Designing a nanobody against a bacterial DUF1902 protein

The starting design is a 122-residue nanobody that meets a bacterial DUF1902 domain-containing protein across strands, loops and a helical face. All structures and binding effects here are model predictions, and none is an experimental finding.

The target sequence: MEYIIKINWDNEAGVWIATSDDIRGLVLESGSIDALMERVRYAVPDLLQENNQIPHNQTTLHFCAEKSERMYA

The starting nanobody: QVQLQESGGGLVQAGGSLRLSCAASGNTISNYDMGWYRQAPGKEREFVASILRSGYTYYADSVKGRFTISRDNAKNTVYLQMNSLKPEDTAVYYCAVGEEGVGTLPSSYDYWGQGTQVTVSS

This is the structural model for those sequences.
């Protein structure tokens, strides 16, 4: 089973925000993308159990990260 | 240590509105992710909404578009604006905070309030 984790940069707050349309209730943030991915890995099993979803021993997390920056000359 | 006190509950007719407040003491809420949960008699506790310390919000599907969570760090208070209330929204509403809150995961919240009753009559 593959779950997509969306990671987006919030320019105003200066943090990365992780969400997922596949894992109901996954919402967390961090200033470090590596720390955020680690927190997601630890949170996912608990959330899947809370949601009565599939056993995680066959789970794949697909991380998609995006950041937009405005540049001026 | 953070202590939380909910207020603003009461009796309201279906279609009406209420605004809940969660006042924090003992520490500033600027360091915390916050959430609202509710529990109706004989039912399991249900996630309602969360707001990260950055201001990012997440809502349960059952309340999306009707409820709005917000925070005012200067007043050390979190709010839940509840519009278009339905009898199904009747419950005790609890606020919760955690330094590393994870959306709907109750175990990720360290401090909980005592609750405020919301009753929506048909």
């Amino acid at each position: 089973m593959e779950y997509i984790i969306k990671i987006n940069w919030d320019n105003e707050a200066g943090v990365w925000i992780a969400t997922s349309d596949d894992i109901r209730g996954l919402v967390l943030e961090s200033g470090s993308i590596d720390a955020l991915m680690e927190r997601v890995r630890y949170a996912v099993p608990d959330l899947l159990q809370e949601n009565n979803q599939i056993p995680h021993n066959q789970t794949t997390l697909h991380f998609c990260a995006e950041k937009s920056e405005r540049m001026y000359a | 240590q953070v202590q939380l006190q909910e207020s603003g509950g009461g009796l309201v007719q279906a279609g009406g509105s209420l605004r809940l407040s969660c006042a924090a003491s003992g520490n500033t809420i600027s360091n915390y992710d916050m959430g609202w949960y509710r529990q109706a008699p004989g039912k399991e506790r249900e996630f309602v909404a969360s707001i990260l310390r950055s201001g990012y919000t997440y809502y349960a599907d059952s309340v999306k578009g009707r409820f709005t969570i917000s925070r005012d760090n200067a007043k050390n208070t979190v709010y839940l604006q509840m519009n278009s209330l339905k009898p199904e929204d009747t419950a005790v509403y609890y606020c919760a905070v955690g330094e590393e809150g994870v959306g709907t995961l109750p175990s990720s919240y360290d401090y909980w309030g005592q609750g405020t009753q919301v009753t929506v009559s048909s």

Residues are numbered sequentially along each chain, without an antibody numbering scheme. In the binder's CDR2, Leu52 and Tyr56 cover the target's strand region around Val27, Ser54 hydrogen-bonds to target Glu29, and Tyr58 to the backbone of target Gly25. Binder Asp33, in CDR1, lies near the like charge of Glu29. CDR3 makes backbone hydrogen bonds with target Gly25 and Val27 and rests against the helical face from Arg39 to Glu50. Substitutions are always in the binder, and each variant is built on and compared with the best design so far, the incumbent.

Binder Thr57, in CDR2, has no lasting contact with the target. Is T57P worth synthesizing for tighter binding? Probably not; predicted binding is about unchanged. Proline makes no lasting contact either, and the loop seems to tolerate its rigidity.

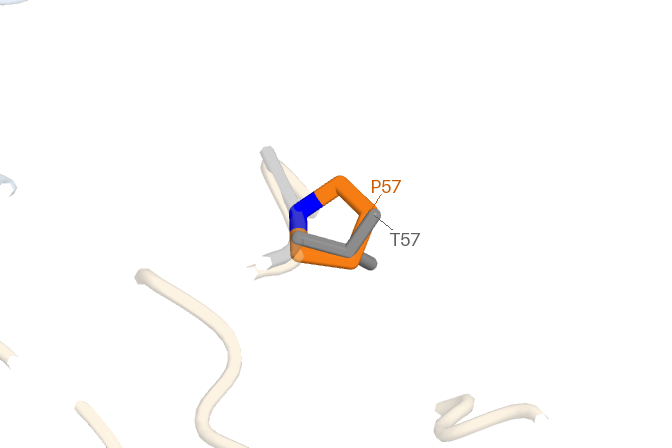
T57P, with no target residue near enough to draw; close-ups show old side chains in gray, new ones in orange and target residues in blue. In every panel, a dashed line is a polar contact in that particular model; the text counts only contacts that most of the models share.

In CDR3, Gly101 only grazes the target, while Leu105 lies against target Asp46 and Leu47. Does G101S+L105E bring stronger binding? No, predicted binding weakens. Ser101 still makes only glancing contact, but Glu105 sits close to target Asp46 and Glu50. Trading a hydrophobic contact for charge repulsion is the likely cost, though the substitutions are not tested separately.

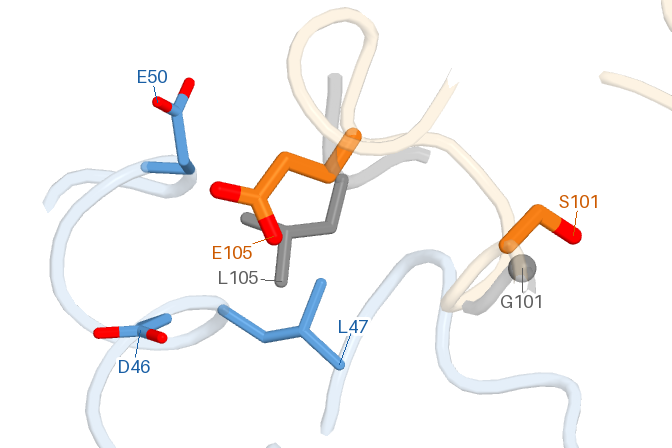
G101S+L105E with target Asp46, Leu47 and Glu50.

L52S+L105T changes that same leucine along with Leu52, which covers target Val27, Leu28 and Glu29. Would it bind better or worse than the incumbent? Far worse, by prediction. The model cannot place this variant reliably, so its contacts are unknown. Shrinking two leucines to polar residues plausibly removes too much hydrophobic surface.

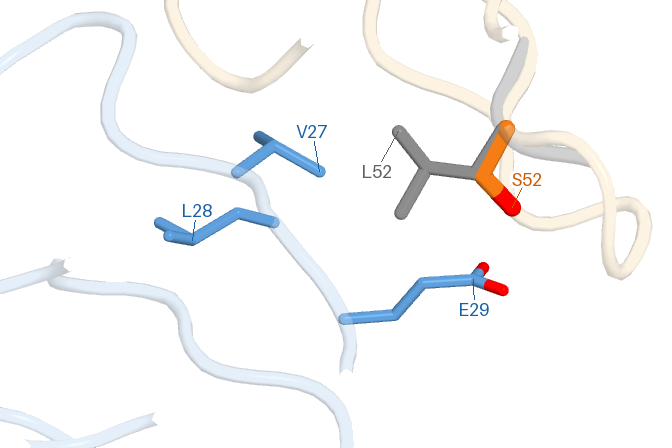
L52S, with the variant laid onto the earlier design's pose, beside target Val27, Leu28 and Glu29.

Pro106, in CDR3, rests against target Glu50. What is the net effect of P106E? A predicted gain in binding, making this the new incumbent. The backbone of Glu106 hydrogen-bonds to Glu50. Proline has no amide hydrogen to donate, so replacing it may supply a bond that outweighs bringing two acids together.

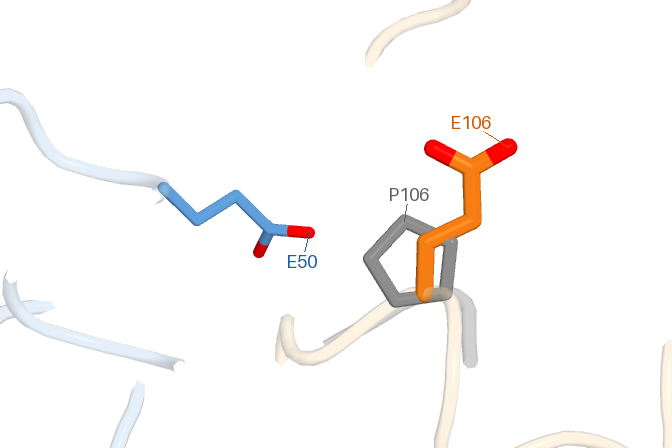
P106E beside target Glu50.

Binder Tyr58 touches target Gly25 and Val27 and bonds to the Gly25 backbone, and in this incumbent the backbone of Gly101 bonds to target Arg39. What's the verdict on Y58W+G101Y? Strongly unfavourable, with much weaker predicted binding. Trp58 lies on target Thr19 and Val27, and Tyr101 on Leu28, but both hydrogen bonds vanish and binder Leu52 loses contacts. The larger rings probably disturb a close fit.

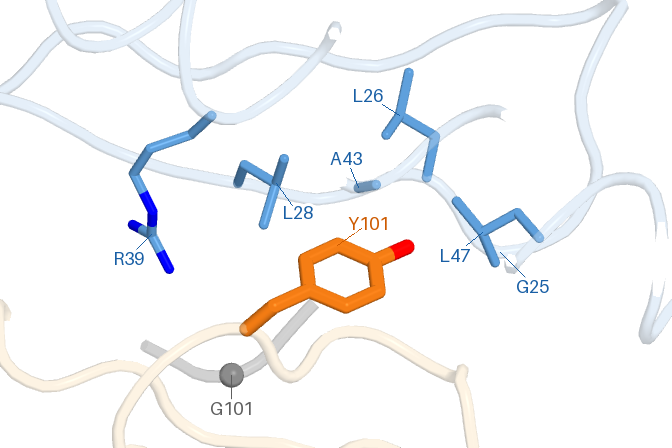
G101Y among target Gly25, Leu26, Leu28, Arg39, Ala43 and Leu47.

Ser54 holds target Glu29 through both its backbone and its side chain. Is S54V worth making? No, it is predicted to bind far worse. Val54 touches target Ala13, Val15 and Glu29, but both hydrogen bonds go, and binder Leu52 slips off target Val27 and Leu28. Added hydrophobic contact apparently cannot replace a polar anchor here.

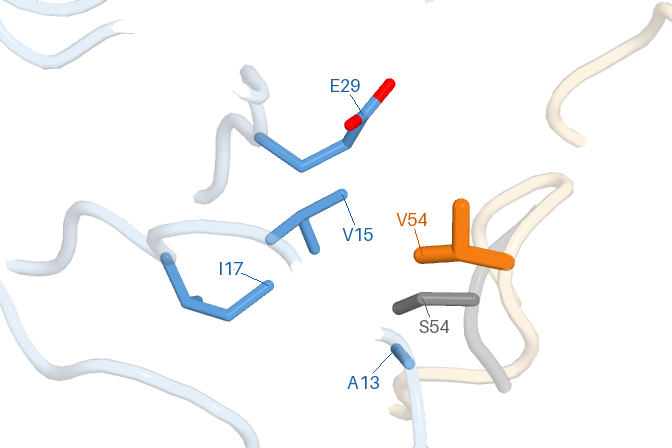
S54V with target Ala13, Val15, Ile17 and Glu29.

Binder Asp33 is near the negative charge of target Glu29, and Thr104 shares a backbone hydrogen bond with target Gly25. Does D33I+T104V strengthen binding? No, the model expects it to weaken. Ile33 removes the like-charge pairing but makes no stable contact. Val104 still touches Gly25 without the hydrogen bond, and binder Glu100 and Gly101 let go of target Arg39. These losses may outweigh any relief from repulsion.

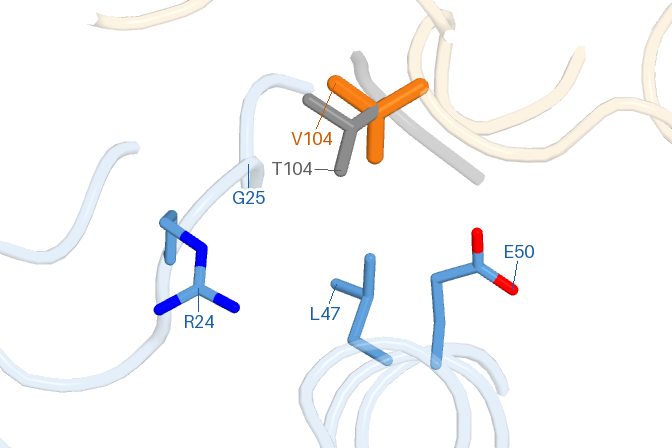
T104V with target Arg24, Gly25, Leu47 and Glu50.

Y58F+G103S alters two hydrogen-bonding residues: Tyr58, which bonds to target Gly25, and Gly103, whose backbone pairs with that of target Val27. Better or worse than the incumbent? Predicted binding is much worse. Phe58 keeps the ring contacts but has no hydroxyl to bond with. Ser103 bonds to the Gly25 backbone instead of Val27, and CDR3 loses bonds to target Arg39 and Glu50. Either the missing hydroxyl or a disturbed CDR3 could be responsible.

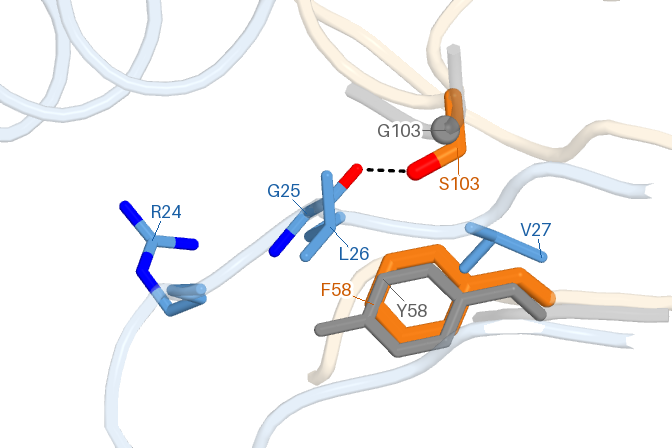
Y58F+G103S with target Arg24, Gly25, Leu26 and Val27.

Binder Val102 sits against target Leu28 and Ala43, and Leu105 against Asp46 and Leu47. What is the net effect of V102A+L105T? A large predicted loss, with no trustworthy pose. Both side chains shrink, probably leaving CDR3 too little nonpolar surface. L105T has now appeared in two such variants, though never alone.

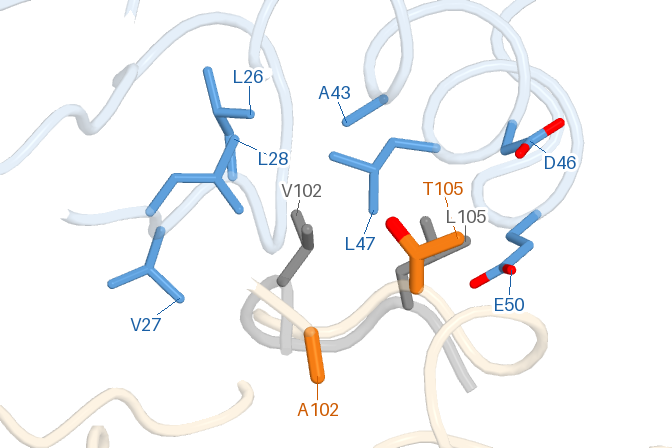
V102A+L105T with target Leu26, Val27, Leu28, Ala43, Asp46, Leu47 and Glu50.

What's the verdict on V102T+G103K, which changes the same valine and the glycine paired with target Val27? Very unfavourable for predicted binding. Thr102 finds hydrogen bonds to the backbone of target Gly25 and Val27, but Lys103 only brushes Val27, and binder Glu100 and Gly101 lose target Arg39. Accommodating a long lysine in place of glycine may rearrange the loop.

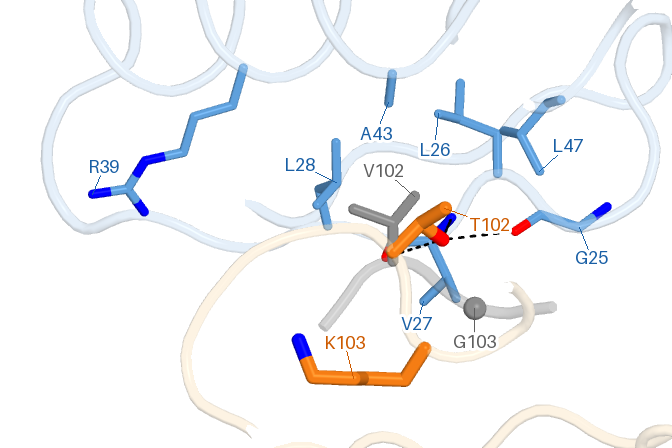
V102T+G103K with target Gly25, Leu26, Val27, Leu28, Arg39, Ala43 and Leu47.

L52I+G101A makes two conservative changes, to the leucine spanning target Val27 to Glu29 and the glycine bonded to target Arg39. Is it worth synthesizing? No, predicted binding is weaker. Ile52 no longer reaches target Leu28, and Ala101 loses the Arg39 bond. Leucine's shape and glycine's backbone freedom may each matter.

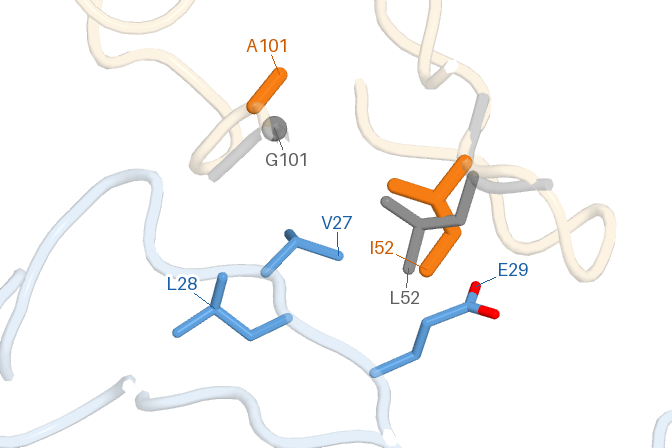
L52I+G101A with target Val27, Leu28 and Glu29.

Does S54N+L105Y, replacing the serine bonded to target Glu29 and the leucine on target Asp46 and Leu47, give stronger binding? No, predicted binding falls sharply. The model settles on no reliable arrangement, so contacts cannot explain the result. Both replacements are larger and may simply fit poorly.

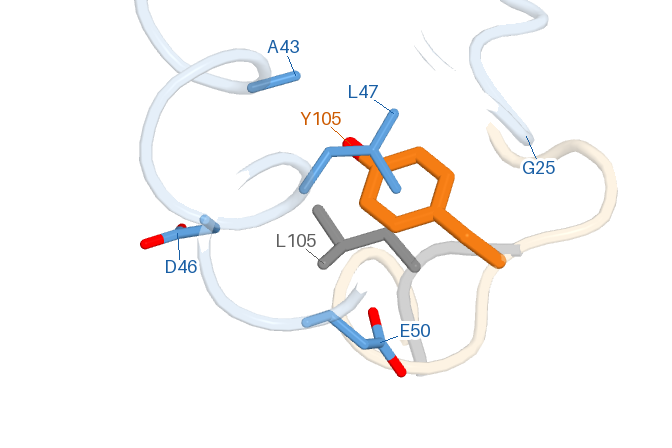
L105Y with target Gly25, Ala43, Asp46, Leu47 and Glu50.

Would S54K+L105H, at those same two positions, bind better or worse than the incumbent? Far worse, the model predicts. Lys54 keeps the backbone bond to target Glu29 but forms no salt bridge. His105 bonds to target Asn51 and the Arg24 backbone, while binder Tyr58 loses target Gly25. The new contacts seem to come with a shifted, poorer fit.

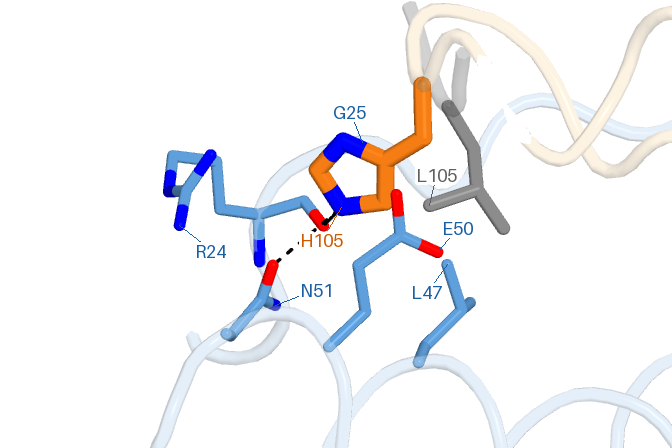
L105H, with the old binder laid onto the new pose, among target Arg24, Gly25, Leu47, Glu50 and Asn51.

Arg53, in CDR2, makes only fleeting contact with target Glu29. What is the net effect of R53E? A predicted loss in binding. Glu53 puts a negative charge near Glu29, and binder Leu52 and Tyr56 lose some strand contacts. Repulsion probably unsettles CDR2, suggesting that charge matters even without firm contact.

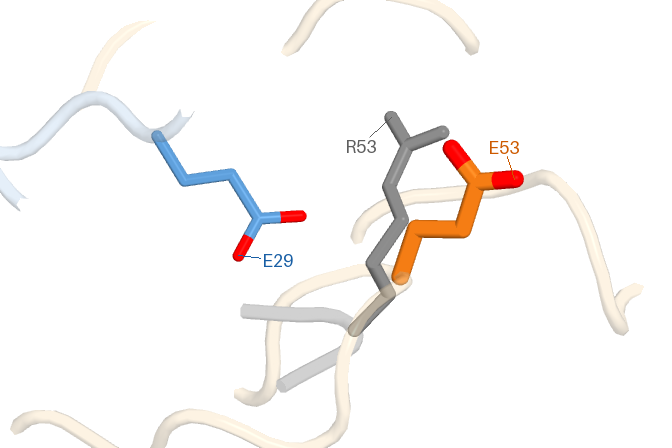
R53E beside target Glu29.

Neither Met34 in CDR1 nor Ser107 in CDR3 consistently touches the target. What's the verdict on M34A+S107R? Favourable: predicted binding improves, and the variant becomes the incumbent, retaining P106E. Arg107 lies against target Asp46 and forms a salt bridge with it, while Ala34 stays out of contact. The charge pair is the likely source of the gain, although an indirect effect of M34A cannot be excluded.

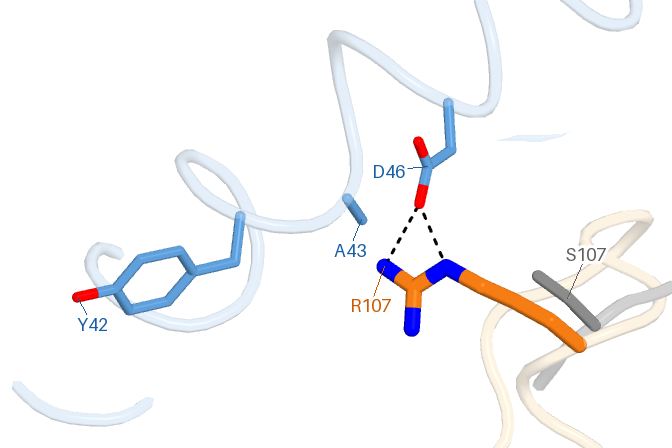
S107R with target Tyr42, Ala43 and Asp46.

T57P+T104V combines changes to the noncontacting Thr57 and to Thr104, which pairs with target Gly25. Is it worth making? No, it probably binds worse, according to the model. Val104 again loses the backbone bond to Gly25, and binder Gly103 loses its bond to target Val27. Since T57P alone was neutral in the starting design, suspicion falls on T104V. Valine is shaped like threonine, so the hydroxyl may help hold the loop in position.

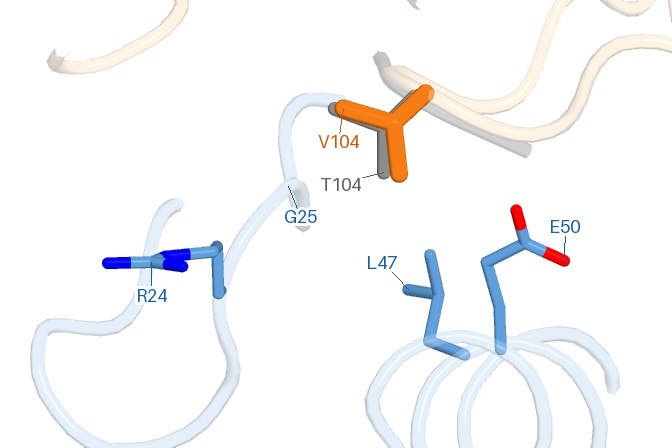
T104V with target Arg24, Gly25, Leu47 and Glu50.

Binder Glu100 rests against target Arg39, and Val102 against Leu28 and Ala43. Does E100D+V102Y bring stronger binding? Yes, stronger binding is predicted, and both substitutions join the incumbent. Asp100 stays on Arg39, while Tyr102 spreads across target Arg39, Tyr42 and Ala43. Broader coverage of the helix plausibly explains the gain, despite the loss of Gly103's bond to target Val27, but neither substitution is tested alone.

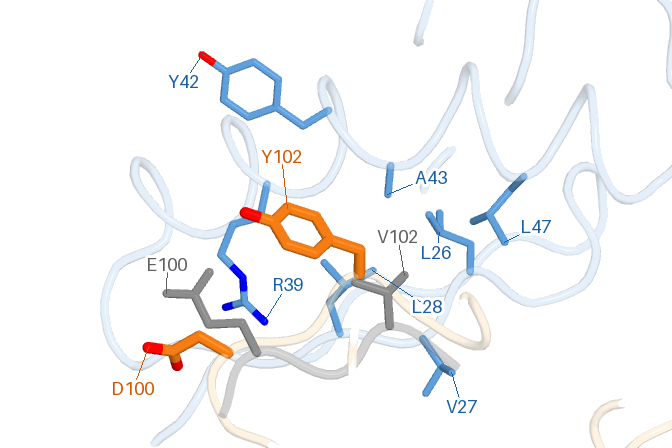
E100D+V102Y with target Leu26, Val27, Leu28, Arg39, Tyr42, Ala43 and Leu47.

Binder Gly103 now only skims target Gly25, Val27 and Leu28. Would G103A bind better or worse? Far worse, by prediction. Ala103 gains contact with target Leu26 and Leu47, which does not itself explain the drop. Serine and lysine here also appeared in much poorer variants, so the loop probably needs glycine's small size or backbone freedom.

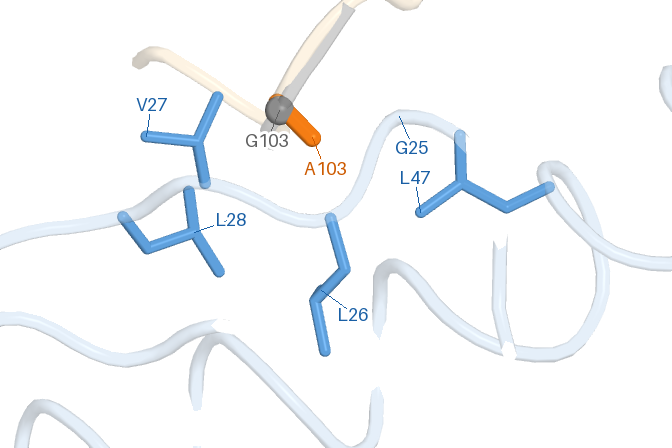
G103A with target Gly25, Leu26, Val27, Leu28 and Leu47.

The best design overall carries M34A+E100D+V102Y+P106E+S107R. It is predicted to bind far better than the start, with a confidently modelled interface.

Its sequence: QVQLQESGGGLVQAGGSLRLSCAASGNTISNYDAGWYRQAPGKEREFVASILRSGYTYYADSVKGRFTISRDNAKNTVYLQMNSLKPEDTAVYYCAVGEDGYGTLERSYDYWGQGTQVTVSS

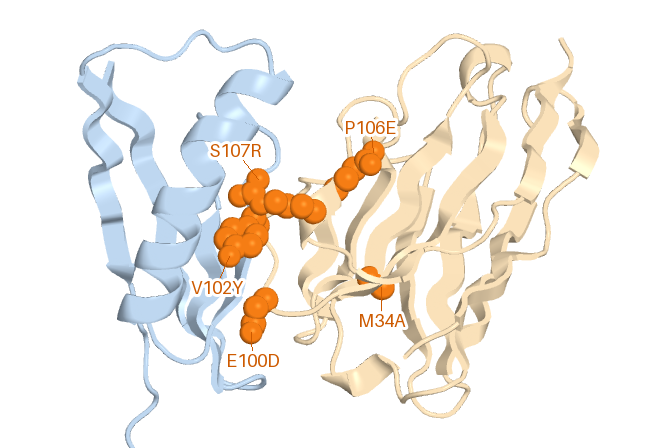
The final complex, with the target pale blue, the binder pale orange and side chains that differ from the start as orange spheres.

What, then, does this target want? Along its strands and the adjoining loop, the predictions favor a binder with leucine at 52 and tyrosine at 56 covering the surface around target Val27, a small hydrogen-bonding serine at 54 for Glu29, and tyrosine at 58 and threonine at 104 bonding to Gly25. On the helical face they favor an aromatic ring at binder position 102, tested together with aspartate at 100, leucine at 105 against target Leu47, and arginine at 107 opposite Asp46. Glutamate is preferred to proline at 106, although its bond to target Glu50 is not evident in the final model.

The predictions argue against adding side chains at binder glycines 101 and 103, placing acids at 53 or 105, shrinking the hydrophobic contacts, and trading established hydrogen bonds for bulk. The evidence is clearest for binder positions 53, 54, 103 and 106, where single substitutions changed the predicted outcome; the other preferences are inferred from paired changes or modelled contacts.